# Substitutions in a nanobody against a ParE-like toxin

The target was a bacterial ParE-like toxin domain-containing protein: MKIARTRSFKKEYEKLEVMMRDAVDKKLILLLKNSRHPSLRFKKVKGHAGIWEISITMHYRLLLLIEDNCYTMLRIGTHDILNKI

The starting nanobody, numbered sequentially along its chain, was: QVQLQESGGGLVQTGGSLRLSCKASGRTDGITYMAWSRQAPGKQREFVASISVRSGATYYSGSVKGRFTVSRDNAKETVYLQMNDLKPEDSAVYYCAAIELTWDGDIFVYTEYWGRGTQVTVSS

Here is the predicted structure of the unmutated complex.
């Protein structure tokens, strides 16, 4: 599996404070090492086939598209990002 | 590449202290995180502690929080694990890890480097 990103994710990621960026990096590594790890808290996004949510912290969420060979990072932010898809 | 050398392991009595060191050498300028893991006989390797090179933020497993301290000397490319109030269940081989990560264009790439480990034995 690979991890790719969108332009939106890149911009959002680059605006994160360093400690939040560290938290994201840790989850991306975990996603590659063990995609079934409970701490990812994978959750299907209702009404959007192939789009999933993982938890970064209590307040921060990451949206991704899952395909056969690639996780595509779509968005990172607080709960508002669910309203923008 | 990156080579890691752990030191400071040994035999210590319950309640004692040890300080582990891990020196990174080679092409170290891409290292983003350094970490300690441990493996006891018959058990899986488990995370102990980590430190972010960029922020200095530290993270600990619940079993060692409050007793162990991870720190880094950037000038020496060295990470330390101060282990206080040691217990028999802390006995394990302790491994140092260094993690490089980057976005190569829009692809996430990471590489883990591991040391050979150092034995810590806590006697009753």
């Amino acid at each position: 599996m690979k991890i790719a990103r969108t332009r939106s994710f890149k911009k959002e990621y680059e605006k994160l404070e360093v400690m939040m960026r560290d938290a994201v990096d840790k989850k991306l590594i975990l996603l590659l090492k063990n995609s079934r790890h409970p701490s990812l808290r994978f959750k299907k996004v209702k009404g959007h086939a192939g789009i999933w949510e993982i938890s970064i912290t209590m307040h921060y969420r990451l949206l991704l598209l899952i395909e056969d060979n690639c996780y595509t990072m779509l968005r990172i932010g607080t709960h508002d990002i669910l309203n923008k898809i | 590449q990156v080579q890691l050398q752990e030191s400071g392991g040994g035999l210590v009595q319950t309640g004692g202290s040890l300080r582990l060191s891990c020196k990174a050498s080679g092409r170290t300028d891409g290292i983003t995180y350094m970490a300690w893991s441990r493996q006891a006989p018959g058990k899986q390797r488990e995370f102990v502690a980590s430190i972010s090179v960029r922020s200095g933020a530290t993270y600990y497993s619940g079993s060692v929080k409050g007793r162990f301290t991870v720190s880094r000397d950037n000038a020496k490319e060295t990470v330390y694990l101060q282990m206080n109030d040691l217990k028999p269940e802390d006995s394990a081989v302790y491994y140092c890890a260094a993690i490089e990560l980057t976005w190569d264009g829009d692809i996430f790439v990471y590489t883990e480097y591991w040391g050979r480990g150092t034995q810590v034995t806590v006697s009753s």

Nothing was measured in a lab: every structure and outcome here was a computer prediction.

1. The first mutant combined D106G+F108L+Y110D in CDR3. Asp106 had formed a salt bridge with target Arg5, Phe108 had packed against target Ile3, Leu28, Ile29 and Leu32, and Tyr110 had covered target Ile29, Leu32 and Lys33. Predicted affinity fell sharply from that of the starting design. Gly106 and Leu108 kept their backbone hydrogen bonds, but the salt bridge was gone, Leu108 reached only Ile3 and Leu28, and Asp110 hardly met the target. Uncovering the hydrophobic Leu32 and placing a charge beside it was a plausible cost, though no substitution was isolated.

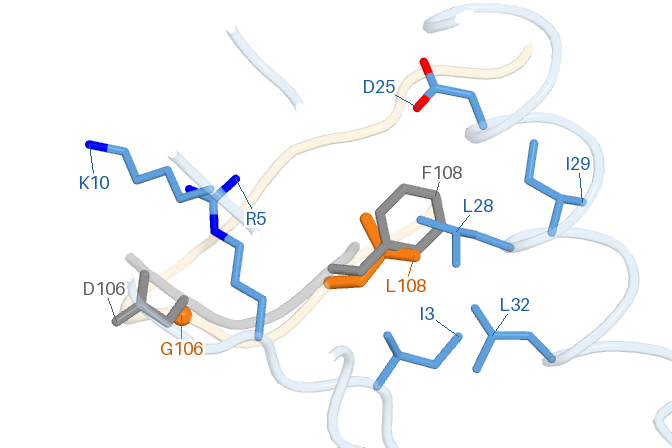
F108L and D106G near target Ile3, Arg5 and Leu28, with old side chains in gray, new ones in orange and target residues in blue. These views use one predicted model apiece and draw its polar contacts as dashes; the text follows the consensus of the predictions, so the two can differ.

2. D106N+I107V+E112S changed three CDR3 residues. Asp106 and Glu112 had paired with target Arg5 and Lys33, respectively, while Ile107 had rested on target Ala4. The result was a large fall in predicted affinity. The mutant could not be placed reliably on the target, so its contacts were unknown. Neutralizing two acids that faced basic residues may have contributed.

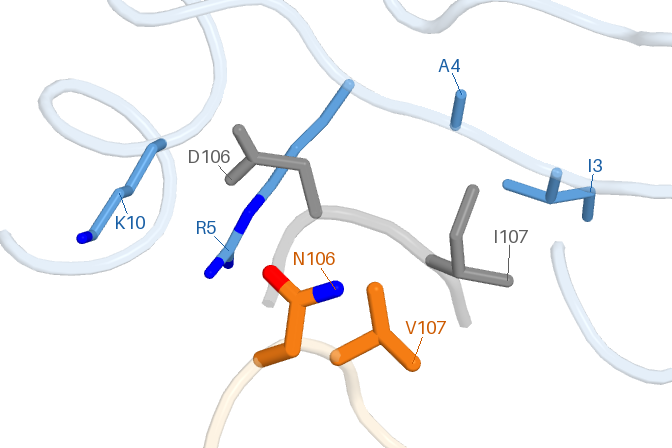
D106N and I107V, overlaid on the earlier design's pose, near target Ala4 and Arg5.

3. E112Y altered only the nanobody's Glu112, the salt-bridge partner of target Lys33. Predicted affinity fell steeply. Tyr112 found no lasting contact, and nearby Tyr110 in the nanobody also lost its packing against Lys33. The glutamate probably supplied charge attraction and may also have held the flexible lysine against Tyr110.

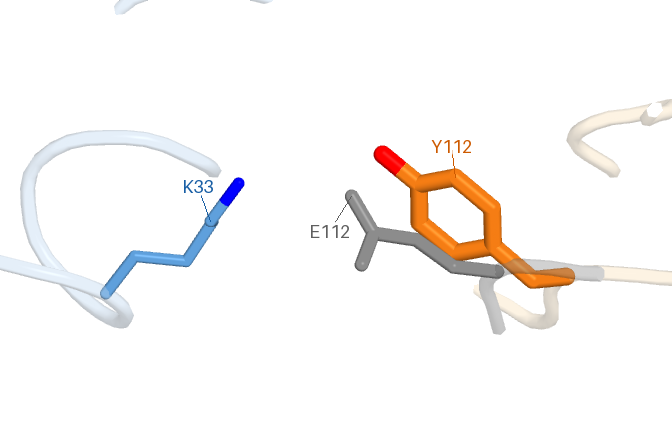
E112Y and target Lys33.

4. Y33R replaced a CDR1 tyrosine that had packed against and hydrogen-bonded to target Asp22 and Asp25, both on a helix. With this substitution, predicted affinity fell. Arg33 only grazed target Asp22 and Lys26 and formed no salt bridge. Although the surroundings were partly acidic, a positive charge apparently could not make up for the ring's packing.

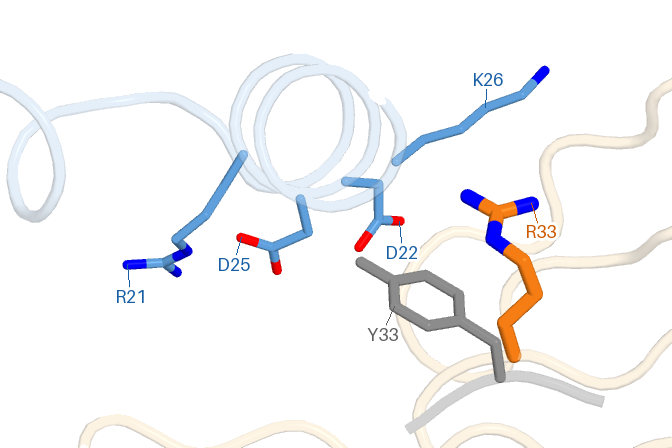
Y33R with target Asp22, Asp25 and Lys26.

5. I99K changed a CDR3 isoleucine that had only brushed target Ile29. Predicted affinity fell. Lys99 made no consistent contact, and the nanobody's Tyr33 lost its contacts with target Asp25. The effect may have been indirect, since a hydrophobic residue at the base of a loop can support neighbors that do touch the target.

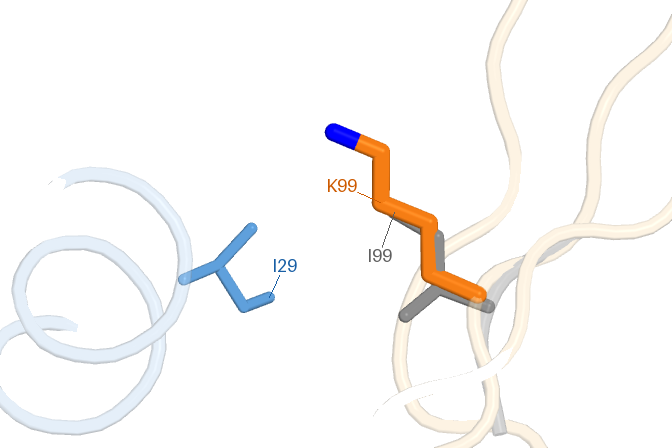
I99K and target Ile29.

6. S52R+A57G+D106N spanned CDR2 and CDR3. Ser52 had hydrogen-bonded to target Asp22, Ala57 had lightly touched target Met19, and Asp106 had paired with target Arg5. A steep fall in predicted affinity followed, and no dependable model of the complex emerged. Arginine may have been too large for the serine's place, but its effect could not be separated from the other two.

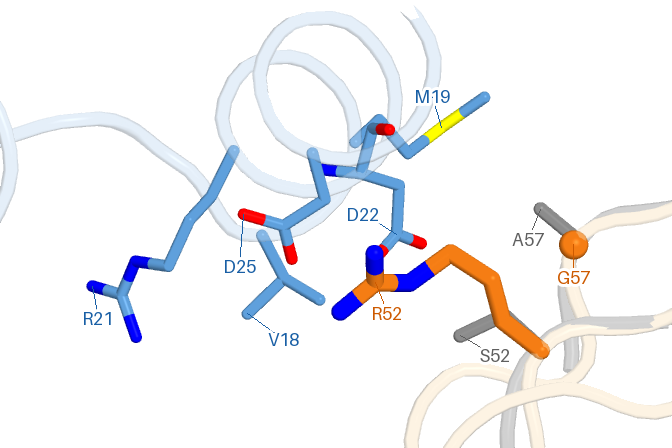
S52R and A57G, overlaid on the earlier design's pose, near target Met19 and Asp22.

7. Y33F removed the hydroxyl from Tyr33, the CDR1 residue that had hydrogen-bonded to and packed against target Asp22 and Asp25. Predicted affinity rose, and this mutant replaced the starting nanobody as the best design so far. Phe33 lost the hydrogen bonds but still lay against both aspartates, and it and the nanobody's Tyr59 now packed against target Lys26. Together with Y33R, this suggested that the ring was the useful part. Hydrogen bonds to exposed carboxylates often gain little over those that water would supply.

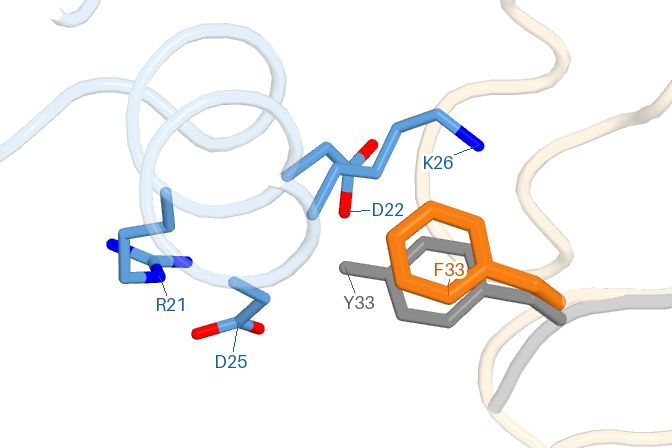
Y33F with target Asp22, Asp25 and Lys26.

8. A57K, added to the Y33F design, lengthened a CDR2 side chain that had just reached target Met19. Predicted affinity was essentially unchanged, and the substitution was not kept. Lys57 did pack against Met19, but the contact perhaps only offset the cost of restraining a long, flexible chain.

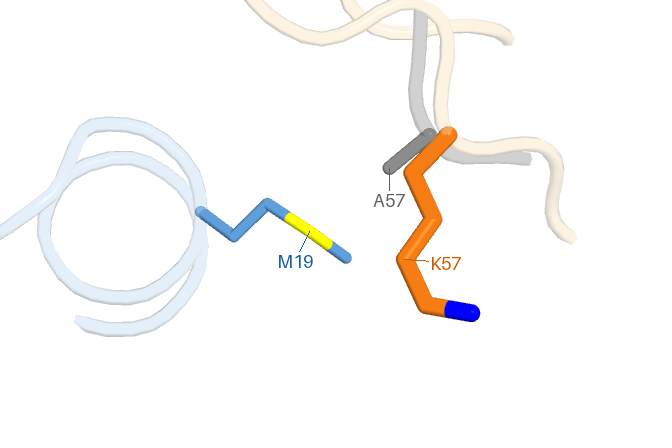
A57K and target Met19.

9. The next mutant carried A57T+L101F+Y110D. Ala57 had skimmed target Met19, Leu101 in CDR3 had lain against target Asp25, and Tyr110 had covered target Ile29, Leu32 and Lys33. Predicted affinity fell a long way, and the binding arrangement was too uncertain to interpret. Like mutant 1, this one put aspartate at a largely hydrophobic site, which made Y110D a reasonable but unproven suspect.

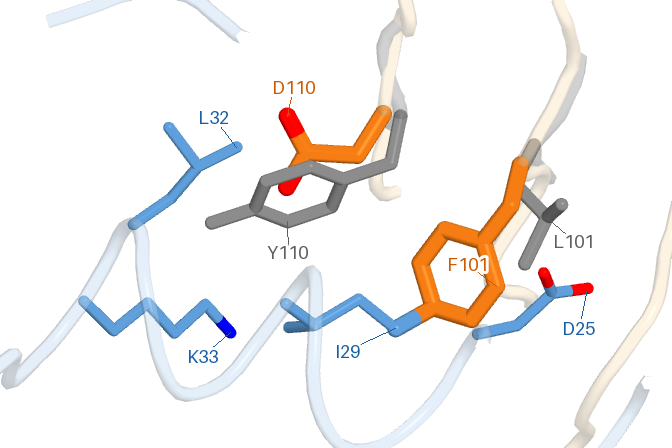
Y110D and L101F with target Asp25, Ile29, Leu32 and Lys33.

10. T32R+T58A+F108L touched all three CDRs. Thr32 had made slight contact with target Asp25, Thr58 had no regular partner, and Phe108 had packed against target Ile3, Leu28, Ile29 and Leu32. Predicted affinity rose, and all three substitutions joined Y33F in the best design so far. Arg32 formed a salt bridge with Asp25 and a hydrogen bond to target Tyr13. Ala58 stayed out of contact, while Leu108 retained Ile3 and Leu28. Elsewhere, the nanobody's Phe33, Arg54 and Ala57 gained contacts with target Ile29, Tyr13 and Met19, respectively, though its Trp103 left target Phe9 and Leu28. The new bonds from Arg32 seemed a likely explanation, but no mutant tested T32R alone.

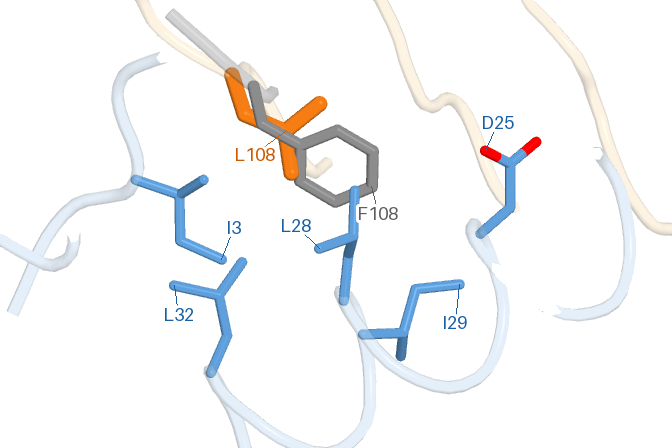
F108L with target Ile3, Leu28, Ile29 and Leu32.

11. I107Y+L108W+Y110I reshaped a hydrophobic stretch of CDR3. Ile107 had contacted target Ala4, Leu108 target Ile3 and Leu28, and Tyr110 target Ile29, Leu32 and Lys33. Predicted affinity fell heavily. Tyr107 and Trp108 each reached more target residues, but Ile110 missed Lys33. The nanobody's Trp103 also left Ile3, and its Gly105 lost a backbone hydrogen bond to target Arg5. The bulkier rings may have disturbed the loop's fit along the target strand.

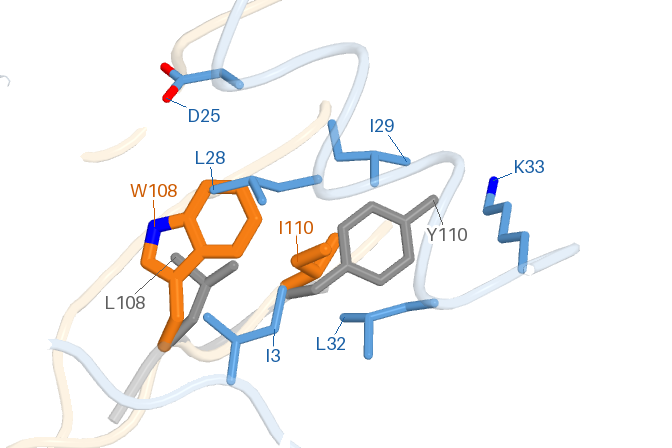
L108W and Y110I with target Ile3, Leu28, Ile29, Leu32 and Lys33.

12. Y110W enlarged the CDR3 ring lying across target Ile29, Leu32 and Lys33. This single substitution brought a large fall in predicted affinity. Trp110 kept Ile29 and Lys33 but lost Leu32, and the nanobody's Ala57 and Trp103 lost packing against target Met19 and Ala4, respectively. The site appeared to suit tyrosine's particular shape or hydroxyl, since another aromatic side chain was not enough.

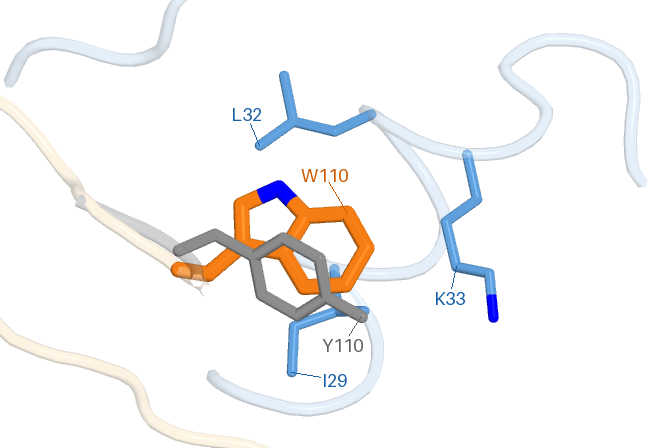
Y110W with target Ile29, Leu32 and Lys33.

13. L101K+D106S+E112Q made CDR3 more positive. Leu101 had packed against target Asp25 and Ile29, while Asp106 and Glu112 had formed salt bridges with target Arg5 and Lys33. Predicted affinity fell sharply, with no trustworthy placement of the nanobody. Losing Glu112 had already been costly in mutant 3, and a charge beside the hydrophobic Ile29 may have added to the penalty.

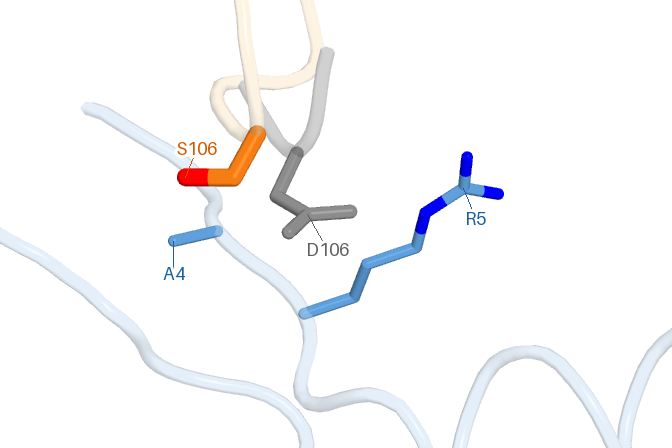
D106S with target Ala4 and Arg5.

14. F33W+L101F+Y110W enlarged three side chains facing the target helix. Phe33 had touched target Asp22, Asp25, Lys26 and Ile29, Leu101 had shared Asp25 and Ile29, and Tyr110 had spanned target Ile29, Leu32 and Lys33. Predicted affinity fell far below that of the best design so far. All those contacts survived, and Phe101 added target Leu28, so the contacts did not explain the result. Y110W, costly on its own, might have been enough to cause it.

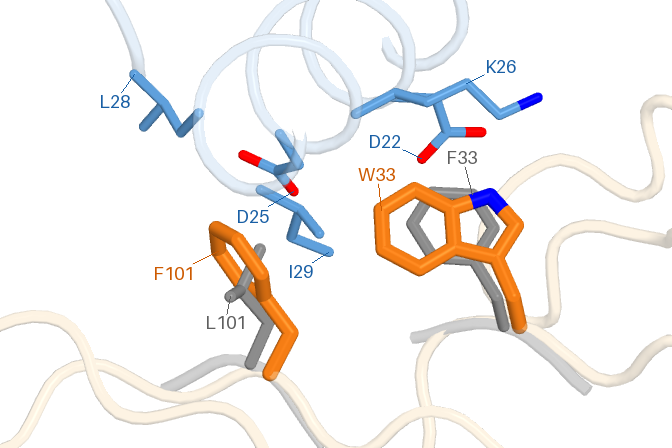
F33W and L101F with target Asp22, Asp25, Lys26, Leu28 and Ile29.

15. A57V put a branched side chain in place of the CDR2 alanine, which by now packed against target Met19. Predicted affinity held about steady, and alanine was retained. Val57 made the same contact. As with lysine in mutant 8, the position seemed to have room for a larger residue without benefiting from it.

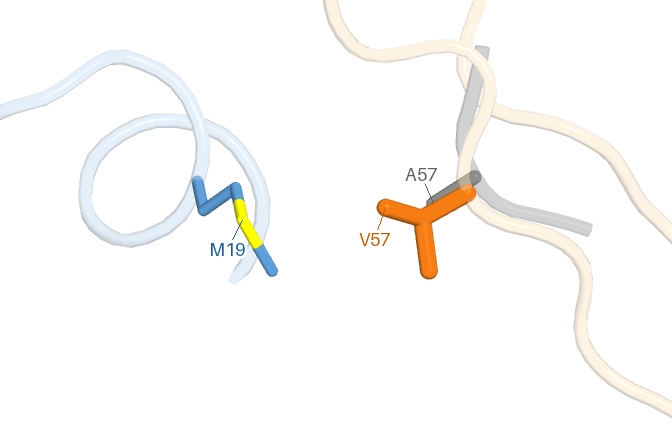
A57V and target Met19.

16. I99G+L108E+Y110W lay entirely in CDR3. Ile99 had grazed target Ile29, Leu108 had sat against target Ile3 and Leu28, and Tyr110 had covered target Ile29, Leu32 and Lys33. There was a steep fall in predicted affinity, and the complex could not be modelled with confidence. Beyond the known cost of Y110W, glutamate was probably a poor match for two hydrophobic partners, and glycine may have loosened the loop.

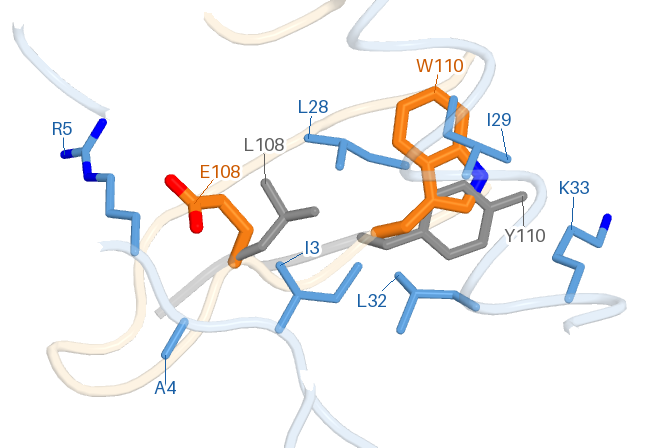
L108E and Y110W, overlaid on the earlier design's pose, near target Ile3, Leu28, Ile29 and Leu32.

17. L101S swapped the CDR3 leucine resting on target Asp25 and Ile29 for a small polar residue. Predicted affinity fell greatly. Ser101 kept only marginal contact with Ile29. Contacts shifted elsewhere too: the nanobody's Arg32 gained a salt bridge with target Asp22, while its Arg54 lost the hydrogen bond to target Tyr13. Leucine likely filled a space against the helix that serine could not.

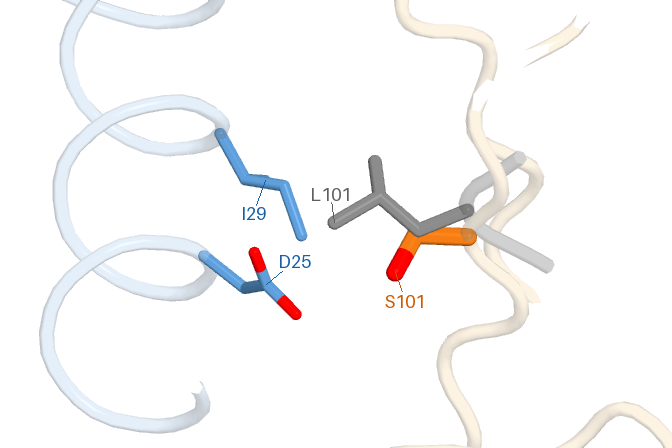
L101S with target Asp25 and Ile29.

18. D106G removed the side chain of Asp106 in CDR3, which had engaged target Arg5 through packing, a salt bridge and a backbone hydrogen bond. Predicted affinity scarcely moved, and the substitution was not carried forward. Gly106 kept only the backbone bond. The nanobody's Gly105 lost its own bond to Arg5, while its Trp103 regained target Leu28. This salt bridge therefore looked dispensable. Since F108L had also been accommodated in mutant 10, Y110D became the likeliest cause of the fall in mutant 1, although the backgrounds differed.

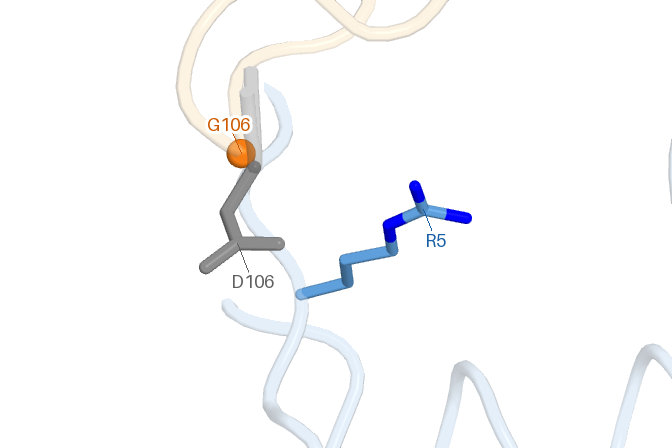
D106G and target Arg5.

The best design overall was mutant 10, which carried T32R+Y33F+T58A+F108L and had a predicted affinity far above that of the starting nanobody: QVQLQESGGGLVQTGGSLRLSCKASGRTDGIRFMAWSRQAPGKQREFVASISVRSGAAYYSGSVKGRFTVSRDNAKETVYLQMNDLKPEDSAVYYCAAIELTWDGDILVYTEYWGRGTQVTVSS

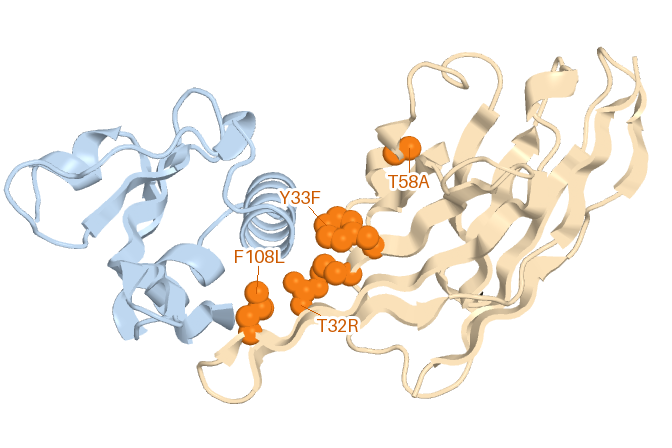
The whole final complex, with the target in pale blue, the nanobody in pale orange and the side chains that differ from the start as orange spheres.

The predictions favored a binder that covered the target helix around Ile29 with well-fitted hydrophobic side chains: phenylalanine at 33, leucine at 101 and tyrosine at 110, probably supported by Ile99. Polar contacts flanked this core. At one end, the nanobody's Arg32, Ser52, Arg54 and Ser55 met the acidic patch of target Asp22 and Asp25, although none was tested alone. At the other, its Glu112 paired with target Lys33, and every mutant lacking that glutamate had far lower predicted affinity.

Along the target strand from Ile3 to Arg5, the favored design used backbone hydrogen bonds from nanobody positions 105, 106 and 108, with hydrophobic packing from Trp103, Ile107 and Leu108. Position 57 tolerated lysine or valine, and position 106 tolerated glycine. The predictions argued against arginine at 33, lysine at 99, serine at 101 and tryptophan at 110 and, less certainly, against acids at 108 or 110 and extra bulk at 107 and 108. Touching more target residues did not by itself raise predicted affinity.